Biochemist: The target is small ubiquitin-related modifier from asterids: MDVCCLQDGNELFFRIRRSTQLKKLMGAYCDRQSMELNSVAFLFDGRRLRAEQTPHELEMEDGDEIDAMLHQTGGASA

The starting nanobody, numbered sequentially along the chain, is: QVQLVESGGGLVQPGGSLRLSCAASGFTLSNLVASWVRQAPGEGFEWVSSIDRRGRIEDGDSAKGRFTTSRDDAKNTLYLQMSNLQPEDTGVYYCATSEDEDILILSASWGQGTQVTVSS

Backbone model:
Amino acid sequence: MDVCCLQDGNELFFRIRRSTQLKKLMGAYCDRQSMELNSVAFLFDGRRLRAEQTPHELEMEDGDEIDAMLHQTGGASA
Amino acid sequence: QVQLVESGGGLVQPGGSLRLSCAASGFTLSNLVASWVRQAPGEGFEWVSSIDRRGRIEDGDSAKGRFTTSRDDAKNTLYLQMSNLQPEDTGVYYCATSEDEDILILSASWGQGTQVTVSS
């Protein structure tokens, strides 16, 4: 069961079980790319994913793509 | 130094057999999930098989009925016995490890890979 996670022309391929919370994929992606988890938004079908969701809950299939986008947090908010 | 070294690849005729090895050093292989992955020319990575810390084996579609995965804890080595090889099995075979049983990064290999070429 494979899930692909993309960022602006970079492709990382993951094998993840359908019952596993996506926080593991998000964490592994950020660690591999040397990014902070809270600086990246993950999207499936144009909708933002939450860390507690699973591929099963989202009805994901092998080869489905997750977009990883840098989350802009500029300005006075911390 | 943590290292994975794949070996045993080569040129074989269709229907042939090869045994691939992945020797680990600097860590204990049986403490991790160990996997075989492969990459055909111009294609992405394909998961071939995994063996978990308890020795349970999970095979991908390409491995079922033809490939046998095993681990020798005394030699700290992962094996892939391939039989009835076909041209579509041509590619570079890598071993990869993960501390997490539920996720594996397929595009990050720790070894250099070993080339398998199946051609008449």

Structural biologist: Every structure and outcome here is computed, and no affinity is measured.

Biochemist: What does E58Q do in the binder's CDR2?

Structural biologist: It is predicted to impair binding. Glu58 forms salt bridges with the target's Arg15 and Arg17, whereas the glutamine candidate has no reliable pose. Glutamine is similar in size but neutral, so the charge probably matters.

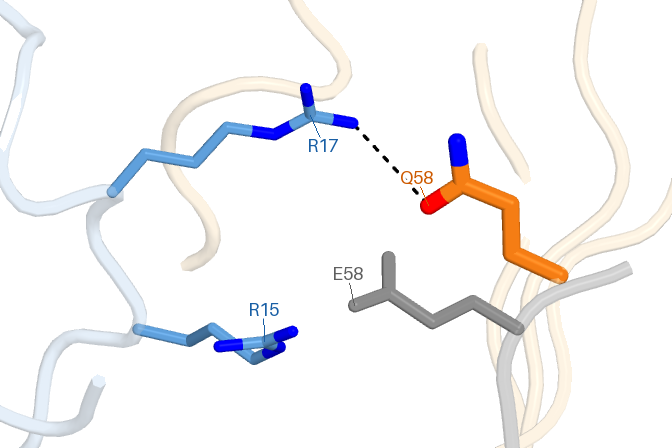
E58Q beside Arg15 and Arg17, with the old side chain gray, the new one orange and target residues blue. Dashes in these pictures mark polar contacts in a single prediction; the description keeps to bonds found in a majority of the models.

Biochemist: And D100E+D102Y+I103Y, in CDR3?

Structural biologist: That is a far poorer predicted binder. In the starting design, Asp100 and Asp102 pair with the target's Lys24, Asp102 also pairs with Arg17, and Ile103 nestles against Phe14, Ile16 and Leu25. The candidate cannot be placed confidently. Lost charge or crowding could be responsible, but the swaps aren't separable.

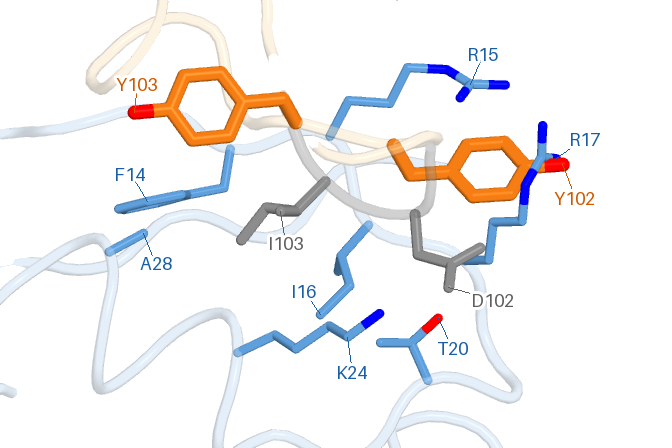
D102Y and I103Y laid onto the earlier pose, near the target's Phe14, Ile16, Arg17 and Lys24.

Biochemist: What about L104E?

Structural biologist: Predicted affinity is lower. Leu104 hydrogen-bonds to the target's Arg15, backbone to backbone, and with glutamate the pose becomes uncertain. An acid near arginine sounds attractive, but glutamate may be less suited to pairing with a target strand.

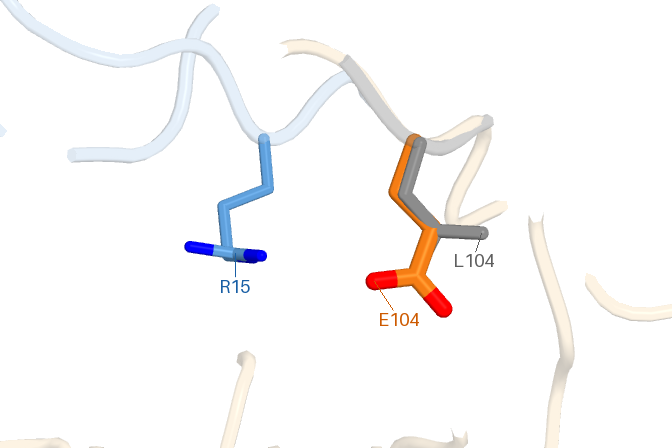
L104E beside the target's Arg15.

Biochemist: How does L104I+S107T+A108P fare?

Structural biologist: It is expected to be a much stronger binder and becomes the running best. Ile104 keeps the backbone bond and adds packing on the target's Arg15. Thr107, like serine, touches Leu12 and hydrogen-bonds to Phe13's backbone, while its own backbone now bonds to Arg32. Pro108 only grazes Arg32, as alanine does, and the binder's Ile103 gains contact with Lys24. Branched residues and proline may stiffen the loop, though no single swap can take the credit.

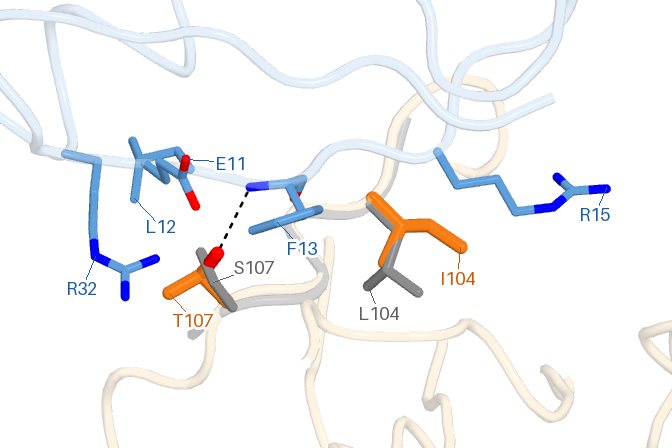
S107T and L104I with the target's Leu12, Phe13, Arg15 and Arg32.

Biochemist: What happens with I104K?

Structural biologist: It is a poorer predicted binder. Lysine keeps isoleucine's contacts with the target's Arg15, but despite some new packing elsewhere, Glu58 loses its salt bridge to Arg15, Asp102 its bridge to Arg17, and Ile105 its contact with Arg32. Positive charge plausibly unsettles this basic patch.

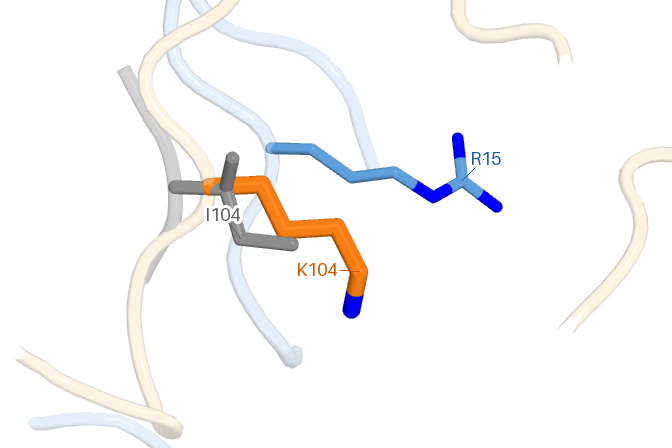
I104K next to the target's Arg15.

Biochemist: And I104V?

Structural biologist: This is predicted to impair binding. Valine retains the backbone bond to the target's Arg15 but no longer packs against it, while the binder's Ile103 gains contact with Ile16. The shorter side chain may fit less well.

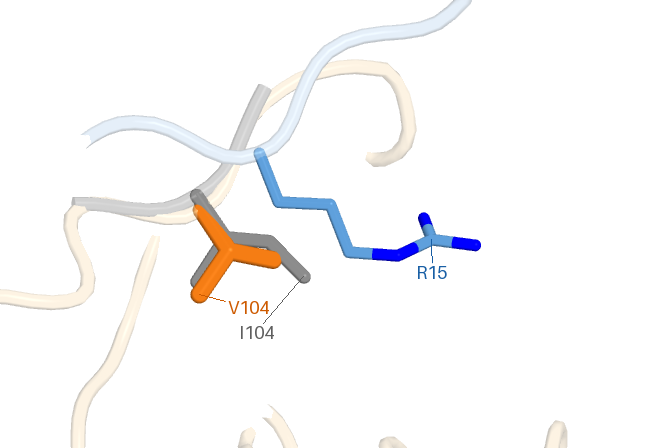
I104V alongside the target's Arg15.

Biochemist: What does E99D do in CDR3?

Structural biologist: Predicted affinity is higher, making this the running best. Neither residue contacts the target consistently, so the contacts don't explain the gain. The binder's Ile104 even stops packing on Arg15, which cautions against blaming that contact alone for valine's result.

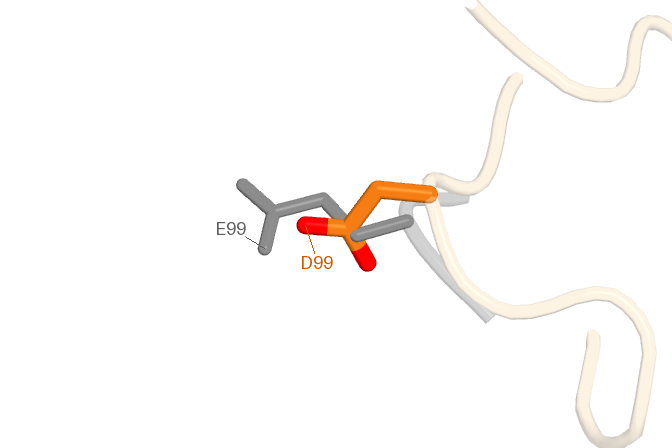
E99D, with no target residue close enough to draw.

Biochemist: How about I103A+L106V+P108S?

Structural biologist: The candidate is expected to be a much weaker binder. In the running best, Ile103 rests on the target's Phe14, Lys24 and Leu25, Leu106 covers Phe13, Phe14 and Arg15, and Pro108's backbone bonds to Arg32. No dependable pose emerges after the swaps, which together may sacrifice too much nonpolar surface and rigidity.

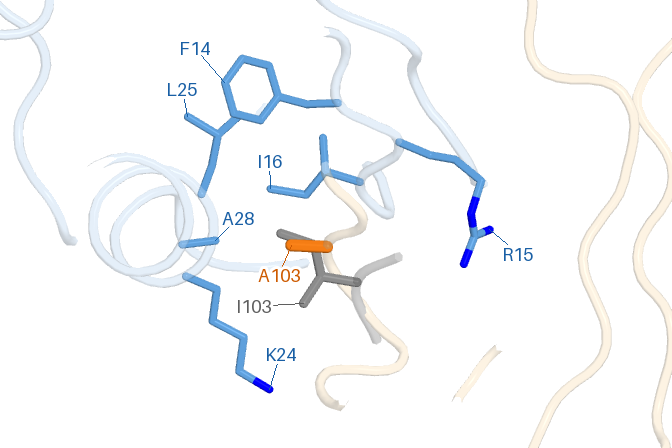
I103A among the target's Phe14, Ile16, Lys24 and Leu25.

Biochemist: And E58D+D102L+T107G?

Structural biologist: Predicted affinity is far lower. The swaps shorten the acid reaching the target's Arg15 and Arg17, remove an acid paired with Lys24, and delete the side chain contacting Leu12 and Phe13. Any of these could contribute, and the pose is too uncertain to read.

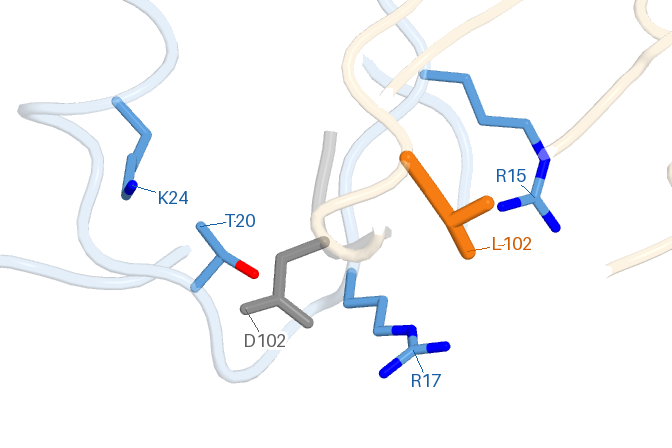
D102L near the target's Arg15, Arg17, Thr20 and Lys24.

Biochemist: What comes of I103R+I104K+L106P?

Structural biologist: It is predicted to impair binding severely, and no convincing pose is found. Nonpolar Ile103 and Ile104 give way to positive charges near the target's Lys24 and Arg15. Proline also lacks an amide hydrogen, which could disrupt Leu106's backbone pairing with Phe13.

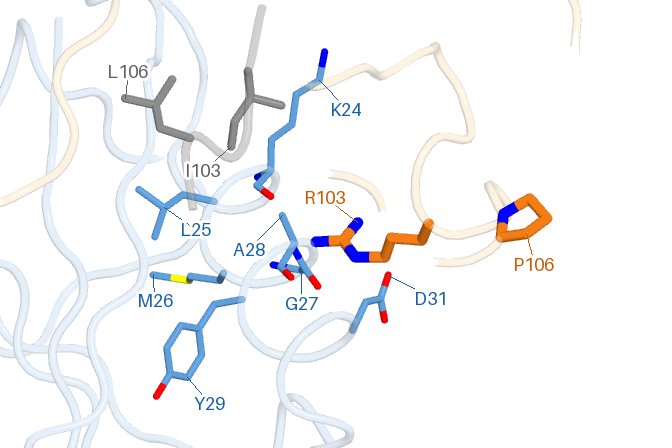
I103R and L106P laid onto the earlier pose, with the target's Lys24, Leu25, Ala28 and Tyr29.

Biochemist: What about D102Q+I104W+L106W?

Structural biologist: That is a much poorer predicted binder. Glutamine cannot reproduce Asp102's salt bridge to the target's Lys24, and tryptophans may crowd the stretch where Ile104 and Leu106 pair with Arg15 and Phe13. Without a trustworthy pose, this remains conjecture.

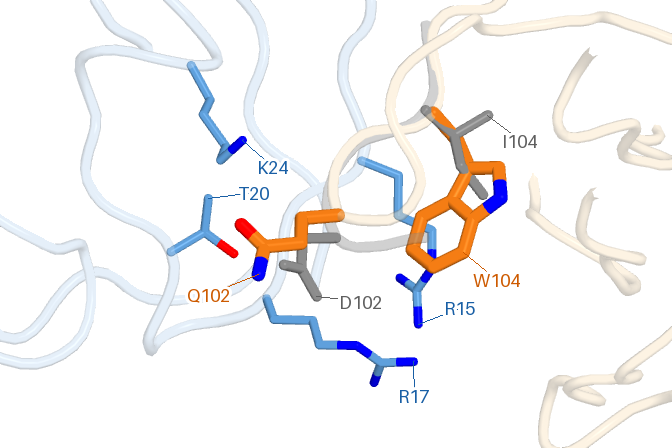
D102Q and I104W near the target's Arg15, Arg17, Thr20 and Lys24.

Biochemist: How does T107D do?

Structural biologist: Predicted affinity falls sharply. Aspartate still touches the target's Leu12 and gains a salt bridge to Arg32, and the binder's Ile104 packs on Arg15 again. But threonine's hydrogen bond to Phe13's backbone disappears, as does the backbone bond to Arg32. A carboxylate cannot donate a hydrogen bond as a hydroxyl can, and the new bridge apparently fails to compensate.

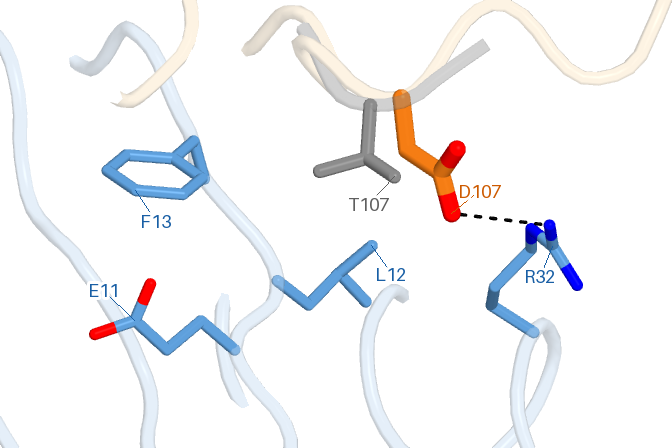
T107D with the target's Glu11, Leu12, Phe13 and Arg32.

Biochemist: And R54Y+I103L+I105V?

Structural biologist: This is a better predicted binder, and it takes over as the running best. Leu103 adds the target's Ile16 to its contacts with Phe14, Lys24 and Leu25, between strand and helix. Val105 keeps Phe14 but gives up Ala28 and Arg32, while the binder's Ile104 regains packing on Arg15. Position 54, in CDR2, has no lasting contact with either side chain. A snugger fit or less positive charge might help, but neither is isolated.

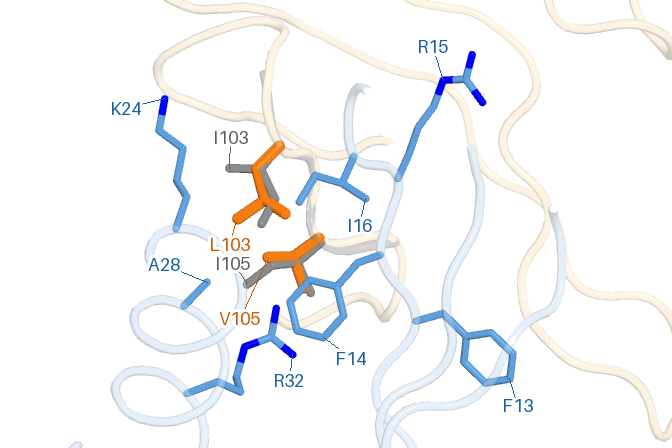
I103L and I105V among the target's Phe14, Ile16, Lys24, Ala28 and Arg32.

Biochemist: What does D102W do?

Structural biologist: It is expected to be a far weaker binder. Tryptophan preserves the backbone bond to the target's Arg17 and the packing on Arg17 and Thr20, but loses the salt bridge to Lys24. That points to the charge being important, though bulk may contribute.

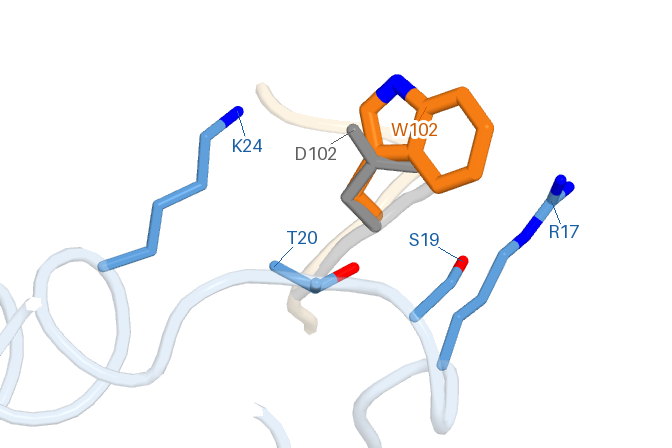
D102W beside the target's Arg17, Thr20 and Lys24.

Biochemist: How about L106P+T107S+S109N?

Structural biologist: Binding is predicted to be greatly impaired. Pro106 touches only the target's Phe13, losing leucine's backbone bond there and its packing on Phe14 and Arg15. Ser107 retains just the backbone bond to Arg32, which Asn109 no longer brushes. The binder's framework Val37 now meets Phe13. Since serine bonds to Phe13 in the starting design, I suspect the proline disturbs the strand pairing.

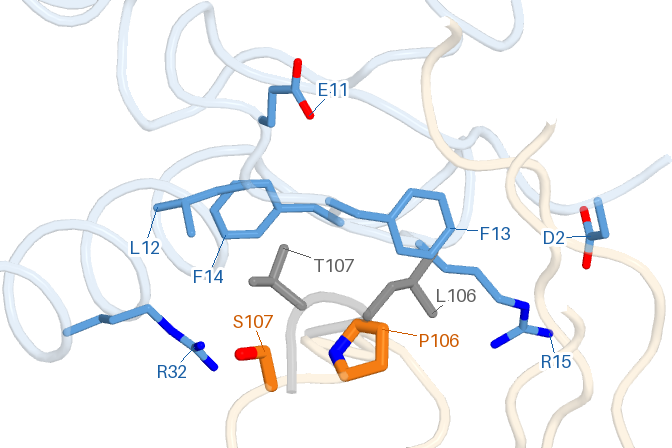
T107S and L106P near the target's Leu12, Phe13, Phe14, Arg15 and Arg32.

Biochemist: And I104L+L106F+T107V?

Structural biologist: Predicted affinity is much lower. Leu104 keeps isoleucine's contacts with the target's Arg15. Phe106 holds on to Phe13, which the binder's Val37 also reaches, but loses Phe14 and Arg15. Val107 packs on Leu12 and Arg32 without threonine's hydrogen bonds. Poorer ring fit and the missing hydroxyl are both plausible causes.

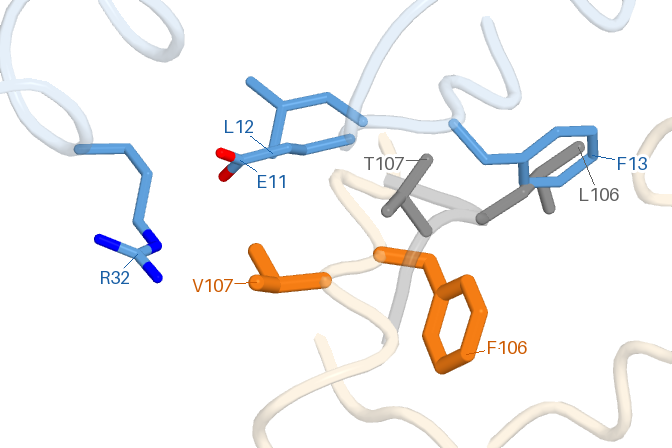
L106F and T107V, with the old binder laid onto the new pose, near the target's Leu12, Phe13 and Arg32.

Biochemist: What happens with D100N+D102N+L106F?

Structural biologist: It is a far poorer predicted binder, with no well-defined pose. The asparagines neutralize the acids paired with the target's Lys24, while phenylalanine replaces the leucine spanning Phe13 to Arg15. Charge loss is a reasonable suspect, but the ring could also be responsible.

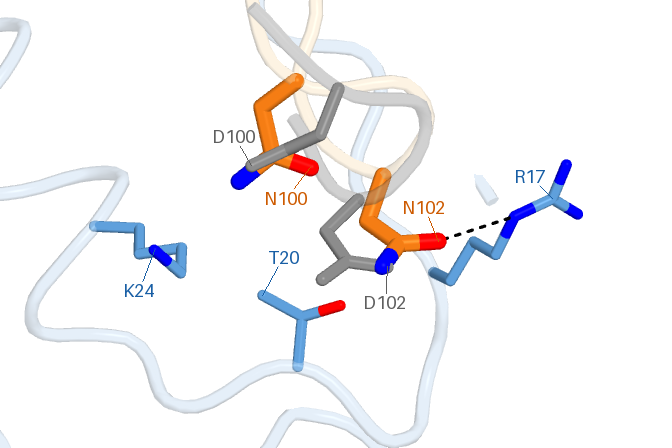
D102N and D100N near the target's Arg17, Thr20 and Lys24.

Biochemist: What does T107D do on the current running best?

Structural biologist: It is expected to be a much weaker binder here too. Aspartate touches only the target's Leu12, with neither threonine's hydrogen bonds nor a salt bridge. The binder's Val105 gains Arg32, but Leu106 loses Phe14 and Arg15, suggesting that threonine also helps seat its neighbor.

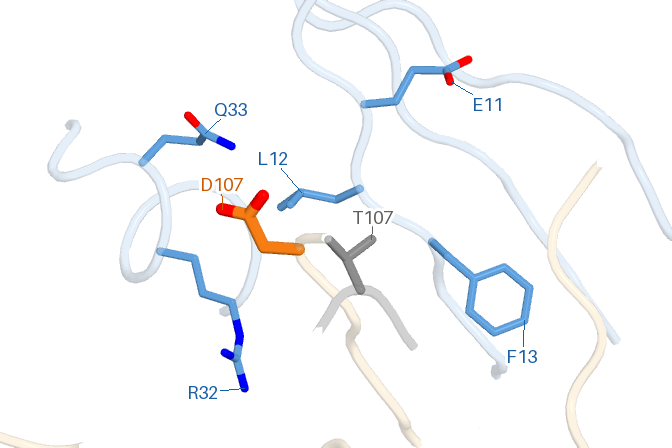
T107D beside the target's Leu12, Phe13, Arg32 and Gln33.

Biochemist: Which design comes out best overall?

Structural biologist: The one carrying R54Y+E99D+I103L+L104I+I105V+S107T+A108P. It has a confidently modelled interface and is expected to be a much stronger binder than the starting design: QVQLVESGGGLVQPGGSLRLSCAASGFTLSNLVASWVRQAPGEGFEWVSSIDRYGRIEDGDSAKGRFTTSRDDAKNTLYLQMSNLQPEDTGVYYCATSDDEDLIVLTPSWGQGTQVTVSS

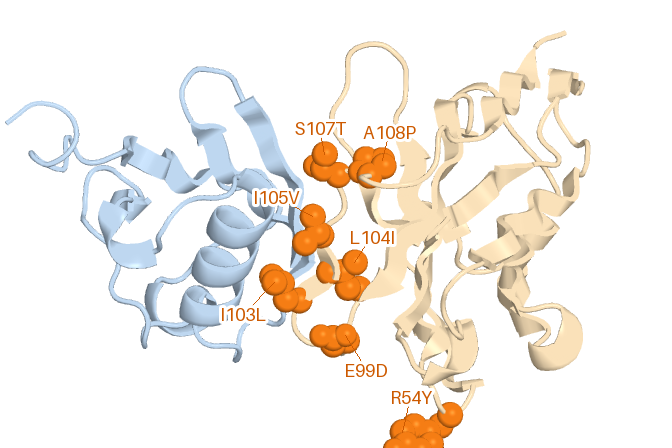
The whole final complex, with the target pale blue, the binder pale orange and side chains that differ from the start as orange spheres.

Biochemist: So what does this target want from a binder?

Structural biologist: The predictions favor a CDR3 running along the target's strand, with backbone bonds from Asp102 to Arg17, Ile104 to Arg15 and Leu106 to Phe13. Its core is best kept aliphatic: Leu103 between strand and helix, Ile104 on Arg15, Val105 on Phe14, and Leu106 across Phe13 to Arg15. Position 107 appears to need a small hydroxyl side chain for Phe13's backbone, with threonine in the best design. Framework Phe45 and Trp47 add packing on the target's Phe13 and Arg15.

Around that core, the predictions favor acids: Glu58 for the target's Arg15 and Arg17, and Asp100 and Asp102 for Lys24. They disfavor removing the charge at 58 or 102, putting either charge or a valine at 104, and placing aspartate at 107. Proline at 106 and aromatic rings at 103, 104 or 106 also look risky, though that evidence comes only from combined swaps.